BolA is a DNA-binding transcriptional regulator from Escherichia coli. The site considered here spans the face of a β-sheet and a neighbouring helical stretch, where hydrophobic side chains lie among charged ones.

Target sequence: MMIRERIEEKLRAAFQPVFLEVVDESYRHNVPAGSESHFKVVLVSDRFTGERFLNRHRMIYSTLAEELSTTVHALALHTYTIKEWEGLQDTVFASPPCRGAGSIA

Starting binder, a nanobody: EVQLLESGGGEVQPGGSLRLSCAASGFSFSYSIMSWYRQAPGKQREWVSTISSRGNTLYAESVKGRFTISRDNAKNTLYLQMSSLRAEDTAVYYCAKIDIYGPANSPANANYWGQGTLVTVKP

Structure prediction before any mutation:
């Protein structure tokens, strides 16, 4: 089983996210091909309601303790409640592009 | 894995209409921002329109009033209704999933898109 798939399974079970994206970004670092050591996680779940940013990350690190102790060196975490996720999208739509014409930067 | 498949392109006369579709799978479509981009021969790919997960829309100035983006979350499908087509609308049109990573320093990016569907507006 690939490490990415294991991470996905654990995060879905722990957080029941409405949106989850787990991306192996090891290629951006000086590591051997196939290392599966650096991951980006975007996780949208109302299990984060009332939780400060640092505690959300602690919850994820606890869930992935085994992977972090062996193969995974770094997680880039982007955590949201559903309301925060929708608000982030609204921010994109409130900021017209610097050079006009509705471009997204 | 993210898959995006565009369809509905074809040849049309100036002033005509087409509806493009994009079938999406492999991700949470209902909670994703989706966009259309296009690339005319010899030009850079340019942004056309974006729709939020809740249906808020934004358009490039060149297409406002002529194009309408929409989505059907039950069918995981993105649409672009194009009307009053002009020669300069001739391009390959791409459906794209927009990534928003972290707040401060990560602009929205079209990191996943399909193979495109060709729209040709006859001279």
């Amino acid at each position: 089983m690939m490490i990415r798939e294991r991470i996905e399974e654990k995060l879905r079970a722990a957080f029941q996210p409405v949106f989850l994206e787990v991306v192996d970004e090891s290629y951006r670092h000086n590591v051997p091909a196939g290392s599966e050591s650096h991951f980006k996680v975007v996780l949208v779940s109302d299990r984060f309601t009332g939780e400060r940013f640092l505690n959300r990350h602690r919850m994820i690190y606890s869930t992935l303790a085994e992977e972090l102790s062996t193969t995974v060196h770094a997680l880039a975490l982007h955590t949201y409640t559903i309301k925060e996720w929708e608000g982030l999208q609204d921010t994109v739509f409130a900021s017209p592009p610097c050079r006009g014409a509705g471009s997204i930067a | 894995e993210v898959q995006l498949l565009e369809s509905g392109g074809g040849e049309v006369q100036p002033g005509g209409s087409l509806r493009l579709s994009c079938a999406a799978s492999g991700f949470s479509f209902s909670y994703s921002i989706m966009s259309w981009y296009r690339q005319a021969p010899g030009k850079q790919r340019e942004w056309v329109s974006t729709i939020s997960s809740r249906g808020n829309t934004l358009y490039a100035e060149s297409v406002k009033g002529r194009f309408t983006i929409s989505r059907d979350n039950a069918k995981n499908t993105l649409y672009l209704q194009m009307s009053s087509l002009r020669a300069e609308d001739t391009a390959v049109y791409y459906c794209a999933k927009i990534d928003i990573y972290g707040p401060a320093n990560s602009p929205a990016n079209a990191n996943y898109w399909g193979q495109g569907t060709l729209v040709t507006v006859k001279p």

Residues are numbered sequentially along each chain, not by an antibody scheme. All structures and outcomes are computed predictions, and none comes from an experiment.

At the start, the binder's CDR1 loop rests on target Val18 and Phe19, while CDR2 follows the helical stretch from Glu86 to Phe93. CDR3 reaches both sheet and helix, and its Lys97 pairs with target Glu21.

## Mutant 1: S32F

Binder Ser32, in CDR1, only grazes target Phe19. Replacing it with phenylalanine greatly loosens the binder's predicted grip. No reliable pose emerges, so contacts cannot explain the loss, though the large ring may be hard to accommodate here.

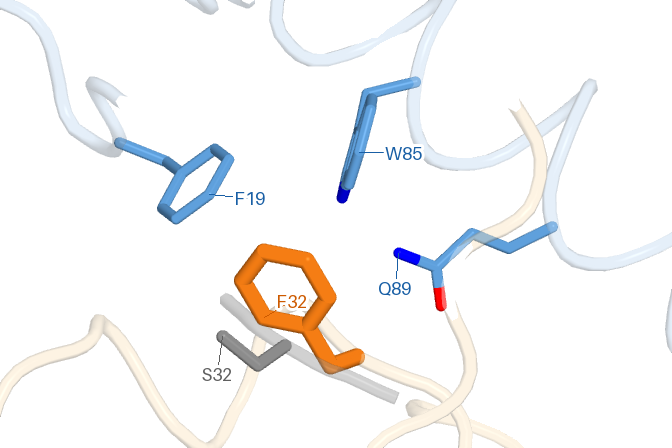
S32F, with the old side chain in gray, the new one in orange, and target Phe19, Trp85 and Gln89 in blue. Dashes in these pictures mark polar contacts in a single prediction; the description keeps to bonds found in a majority of the models.

## Mutant 2: Y31F, Y101N, P103F

Binder Tyr31 lies against target Val18 and Phe19, binder Tyr101 against target Val42 and His78, and binder Pro103 has no steady partner. Together, the mutations are probably neutral for predicted binding.

In a shifted pose, Phe31 keeps the old contacts, Asn101 only brushes the sheet, and Phe103 meets target Val92 and Phe93. New packing may offset what is lost.

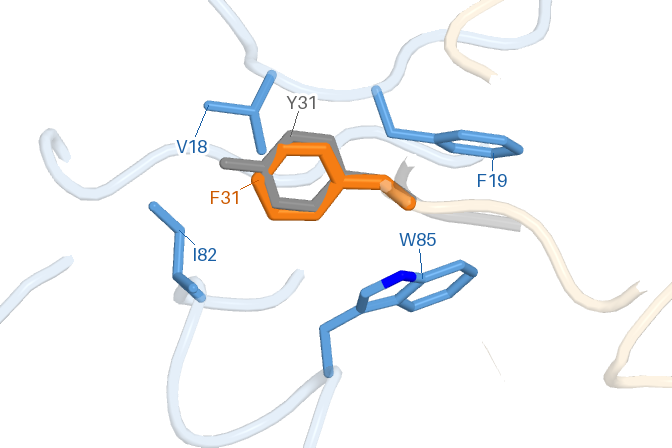
Y31F beside target Val18, Phe19, Ile82 and Trp85.

## Mutant 3: S32H, I100A, Y101D

Binder Ser32 and Tyr101 change along with Ile100, which touches target Leu88, Gln89 and Val92. Modelled binding is on par with that of the running best.

The pose, however, is different. Ala100 meets target Lys40 and His78, and His32 makes little contact. Asp101 forms salt bridges with target Arg28 and Lys40, though it sits near the like-charged Glu25. One interface seems to have been traded for another.

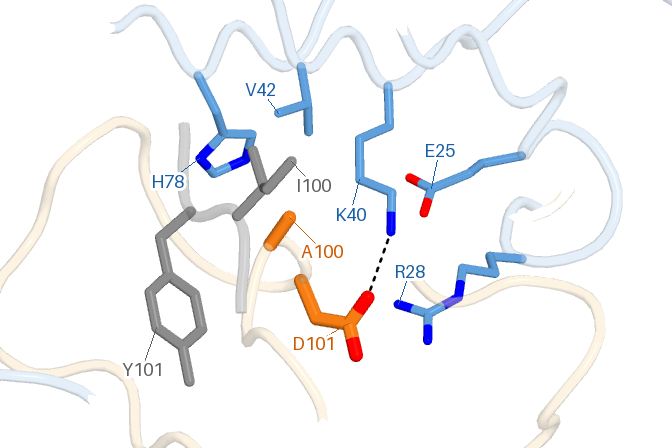
Y101D and I100A, with the old binder laid onto the new pose, near target Glu25, Arg28, Lys40, Val42 and His78.

## Mutant 4: Y101F

This mutation removes the hydroxyl from the CDR3 ring resting on target Val42 and His78. The calculations indicate that it is neutral toward complex formation.

The pose shifts, and Phe101 keeps both partners while adding target Tyr80, Trp85, Leu88 and Ile104. The hydroxyl appears dispensable.

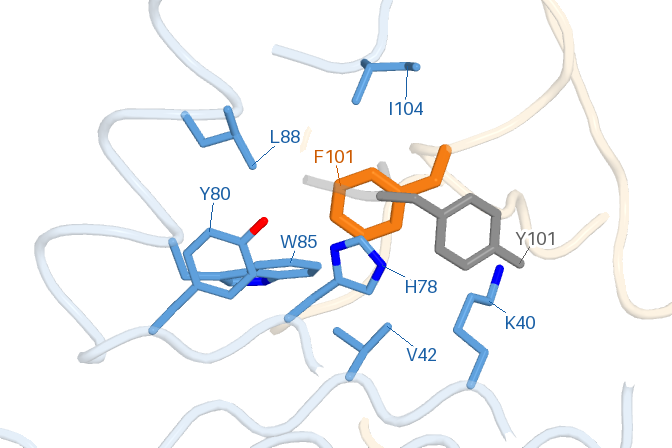
Y101F among target Val42, His78, Tyr80, Trp85, Leu88 and Ile104.

## Mutant 5: N56R

In CDR2, Asn56 hydrogen-bonds to target Asp90 and leans on Phe93. The N56R variant is expected to bind about as well as the running best.

Arg56 makes a salt bridge with the same aspartate and keeps the ring contact. The cost of taking the charges out of water may cancel their attraction.

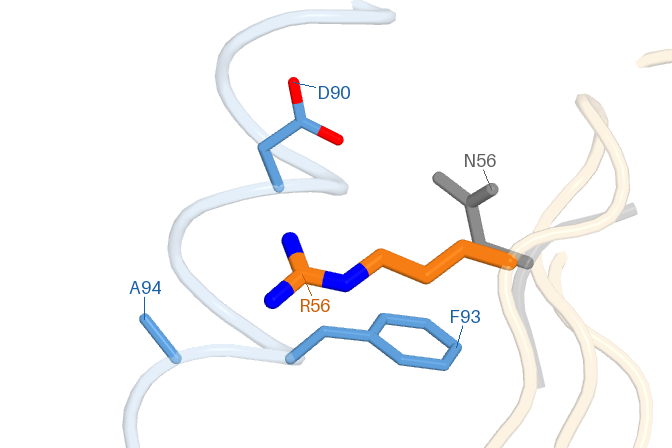
N56R with target Asp90, Phe93 and Ala94.

## Mutant 6: I100P

Binder Ile100 sits against target Leu88, Gln89 and Val92. Under I100P, the predicted interface becomes neither stronger nor weaker.

Pro100 settles on target Trp85 and Leu88, and binder Ile33 picks up target Val92, which may compensate for proline's shorter reach.

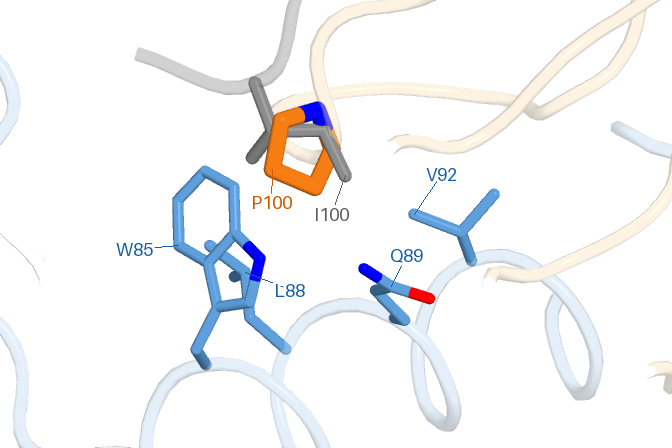
I100P with target Trp85, Leu88, Gln89 and Val92.

## Mutant 7: A108P

Ala108, in CDR3, lightly touches target Ile104. Changing it to proline probably loosens the modelled grip.

Pro108 reaches target Val92, but the pose shifts, and binder Arg54 and Asn56 lose their polar links to target Glu86 and Asp90. A stiffer CDR3 may pull CDR2 out of position.

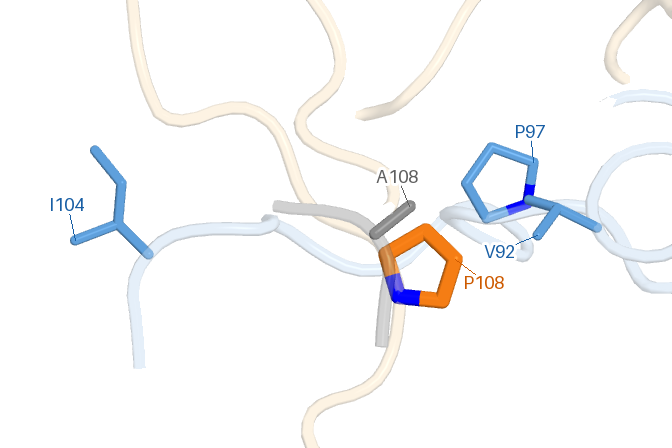
A108P near target Val92, Pro97 and Ile104.

## Mutant 8: Y31D

Binder Tyr31 covers target Val18 and Phe19, and its backbone hydrogen-bonds to target Trp85. The prediction for Y31D is a worse binder.

The nanobody adopts a different pose, with Asp31 merely skimming target Glu21. Since phenylalanine preserves the contacts in mutant 2, this hydrophobic patch likely needs a ring that a small charged group cannot replace.

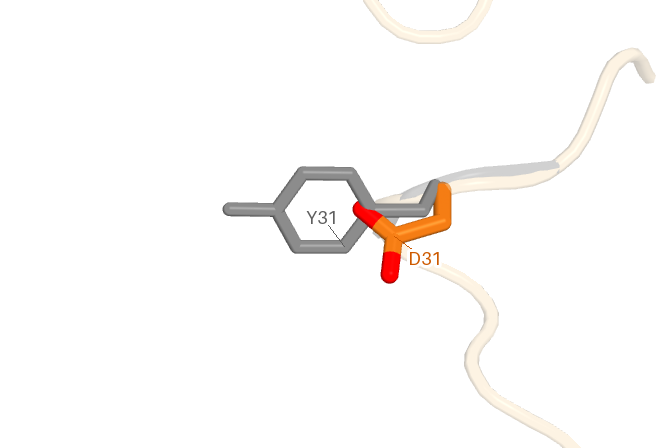
Y31D, with the old binder laid onto the new pose and no target residue close enough to draw.

## Mutant 9: S53N, R54Y, L58I

In CDR2, Ser53 hydrogen-bonds to target Gln89, Arg54 pairs with target Glu86, and Leu58 rests on target Phe93. Predicted binding after the three mutations is far worse than that of the running best.

No dependable pose is found. Disrupted polar pairing along the helix is a plausible cause, but no single mutation can be blamed.

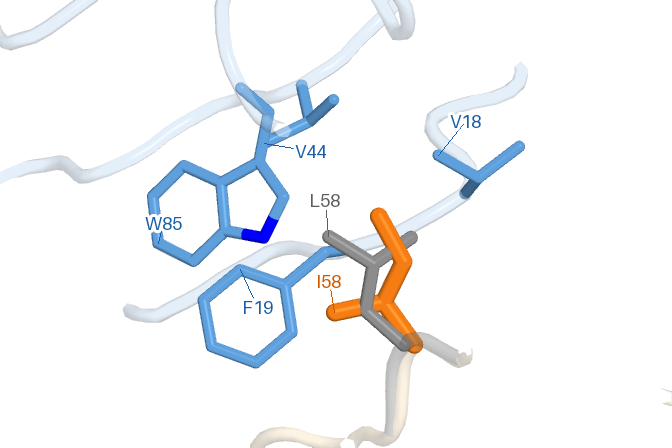
L58I, with the old binder laid onto the new pose, near target Val18, Phe19, Val44 and Trp85.

## Mutant 10: Y112H

Tyr112, in CDR3, has no lasting contact with the target. By calculation, histidine here neither favors nor disfavors the complex.

His112 also lacks a partner, which may explain the tolerance, although the pose shifts and contacts elsewhere are exchanged.

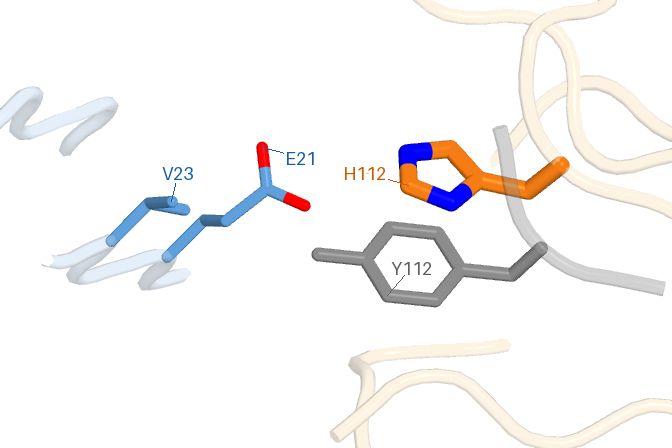
Y112H with target Glu21 and Val23.

## Mutant 11: I33L, N56R, A104K

Binder Ile33 touches target Gln89, binder Asn56 meets target Asp90 and Phe93, and binder Ala104 has no steady partner. This variant is expected to bind more strongly than the running best, and all three mutations are carried forward.

Leu33 spans target Gln89, Val92 and Phe93, Arg56 forms a salt bridge with target Asp90, and Lys104 remains free. Binder Tyr101 also gains target Phe19 and Glu21. Because N56R alone is neutral, leucine's broader packing is an attractive explanation, but its effect is not isolated.

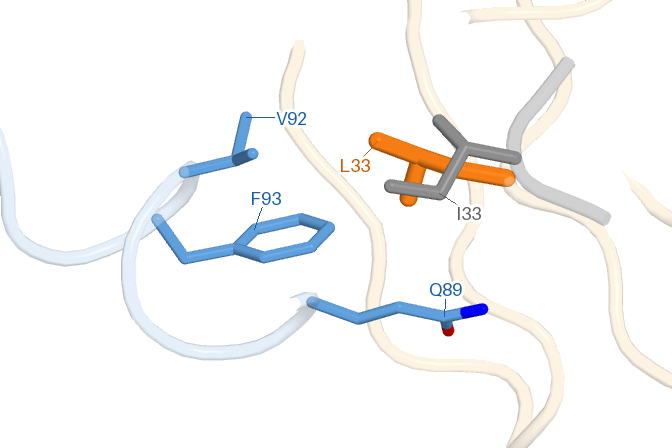
I33L against target Gln89, Val92 and Phe93.

## Mutant 12: S32L, L58V, A108Y

Binder Ser32 grazes target Phe19 and Gln89, binder Leu58 lies on target Phe93, and binder Ala108 brushes target Ile104. Altering all three loosens the predicted grip.

Leu32 meets target Phe19 and Trp85, Val58 target Phe93 and Arg99, and Tyr108 target Val92 and Cys98. Yet the pose shifts, and binder Lys97 loses its salt bridge to target Glu21. Added bulk may displace established contacts, though the individual effects cannot be separated.

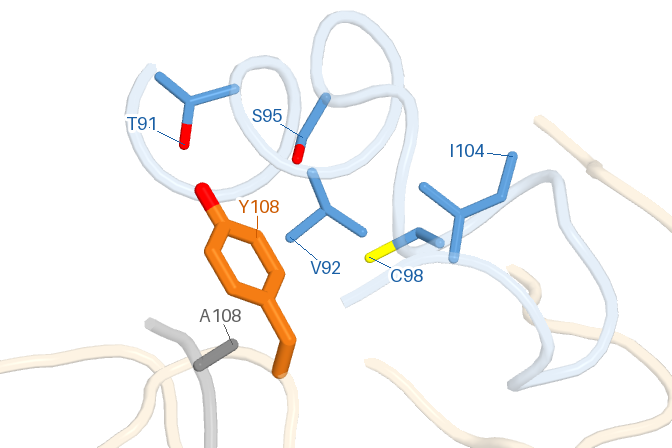
A108Y among target Thr91, Val92, Ser95, Cys98 and Ile104.

## Mutant 13: D99W

Asp99, in CDR3, is just within reach of target Lys40. With tryptophan in its place, the forecast is a poorer binder.

Trp99 lies against that lysine, but binder Leu33, Ile100 and Tyr101 lose target Val92, Leu88 and Phe19, respectively. The indole probably disturbs nearby packing, and it also removes a complementary charge.

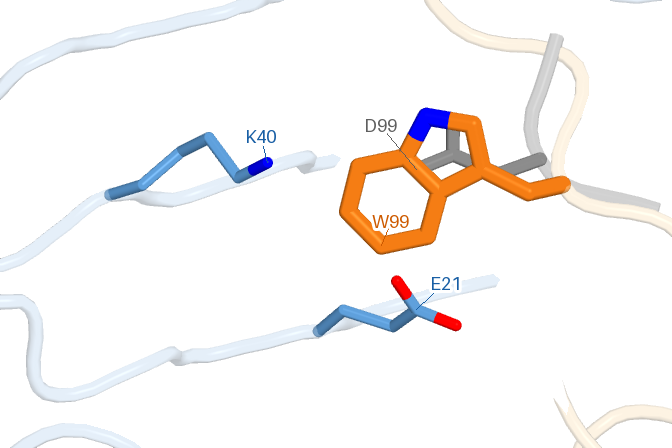
D99W near target Glu21 and Lys40.

## Mutant 14: A110V

Ala110, also in CDR3, makes no steady target contact. Computed binding after A110V is slightly better than that of the running best, and the mutation is kept.

Val110 has no stable partner either, so it presumably acts through the loop's shape. In a shifted pose, binder Ile100 gains target Trp85, and binder Lys104 takes over target Val92 from Leu33. Binder Tyr101 leaves target Phe19 and Glu21 and hydrogen-bonds to target Tyr80.

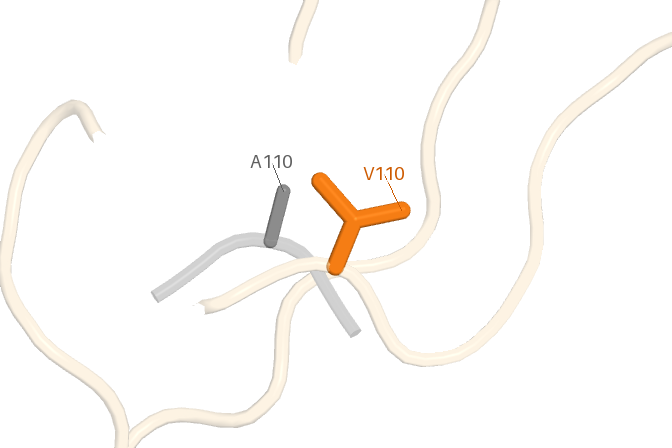
A110V, with no target residue close enough to draw.

## Mutant 15: I98T

Binder Ile98, near the start of CDR3, does not consistently touch the target. The calculations find I98T neutral toward complex formation, and it is not retained.

Thr98 likewise stays off the interface, which may be why a smaller, more polar side chain is tolerated.

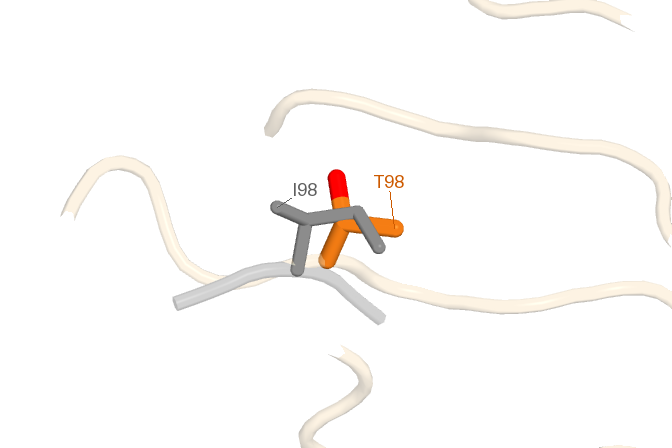
I98T, with no target residue near enough to be shown.

## Mutant 16: Y101F

Binder Tyr101 now contacts target Val42, His78 and Leu88 and hydrogen-bonds to Tyr80. The Y101F variant is predicted to bind slightly more strongly than the running best, and replaces it.

Phe101 keeps those neighbours and exchanges the hydrogen bond for packing against target Tyr80. The same mutation is neutral in mutant 4, so the small advantage of a nonpolar ring seems to depend on how the loop is seated.

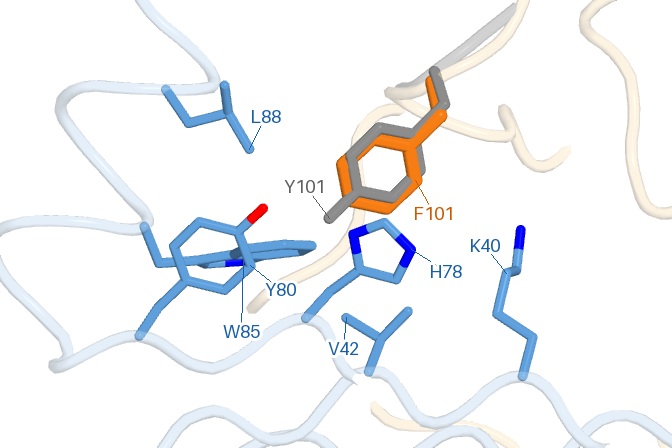
Y101F among target Lys40, Val42, His78, Tyr80, Trp85 and Leu88.

## Mutant 17: I100P

Binder Ile100 now rests on target Trp85, Leu88 and Gln89. Under I100P, the modelled interface becomes weaker.

Pro100 keeps only the first two partners, while binder Lys97 loses target Glu21 and binder Phe101 loses target Val42. Proline is tolerated in mutant 6, but the loop as now arranged may be less able to absorb its backbone constraint.

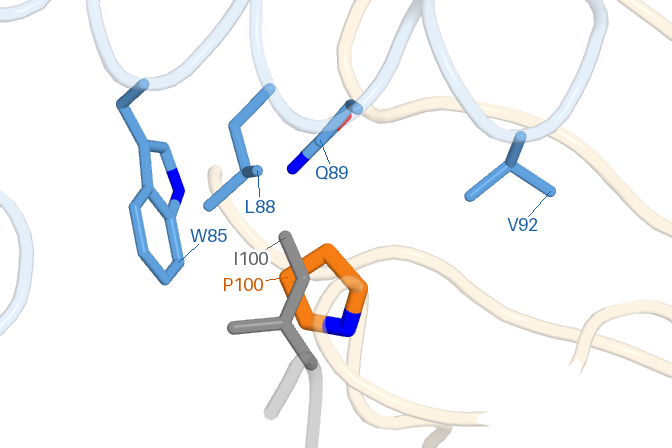
I100P beside target Trp85, Leu88, Gln89 and Val92.

## The design and its site

The overall best is mutant 16, which carries I33L, N56R, Y101F, A104K and A110V. Its predicted binding is far better than that of the starting nanobody, and its interface is modelled with moderate confidence.

Final sequence: EVQLLESGGGEVQPGGSLRLSCAASGFSFSYSLMSWYRQAPGKQREWVSTISSRGRTLYAESVKGRFTISRDNAKNTLYLQMSSLRAEDTAVYYCAKIDIFGPKNSPANVNYWGQGTLVTVKP

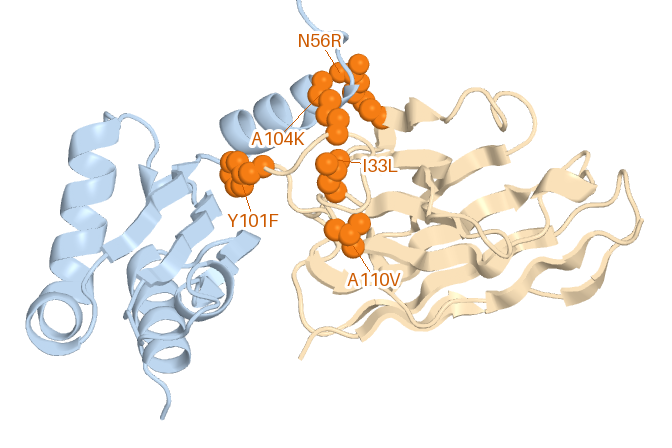
The whole final complex, with the target in pale blue, the binder in pale orange, and side chains that differ from the start as orange spheres.

The predictions favor a binder that holds both the sheet and the helical stretch. On the sheet, this pose calls for aromatic rings at binder position 31, over target Val18 and Phe19, and at 101, against target Val42, His78 and Tyr80, where phenylalanine has a slight, context-dependent edge. Binder Lys97 and Asp99 supply charges complementary to target Glu21 and Lys40.

Along the helix, the favored design sets aliphatic side chains at binder positions 33, 58 and 100 against the surface formed by target Trp85, Leu88, Gln89 and Phe93. Binder Ser53 hydrogen-bonds to target Gln89, and binder Arg54 and Arg56 face the acidic Glu86 and Asp90 of the target. Valine at binder position 110 appears to help slightly and indirectly.

The predictions argue against phenylalanine at binder position 32, aspartate at 31, tryptophan at 99 and the combined S53N, R54Y and L58I mutations. Proline is probably unwelcome at 108, and is disfavored at 100 in the final design. New contacts are no guarantee of improvement, especially when they cost an existing salt bridge.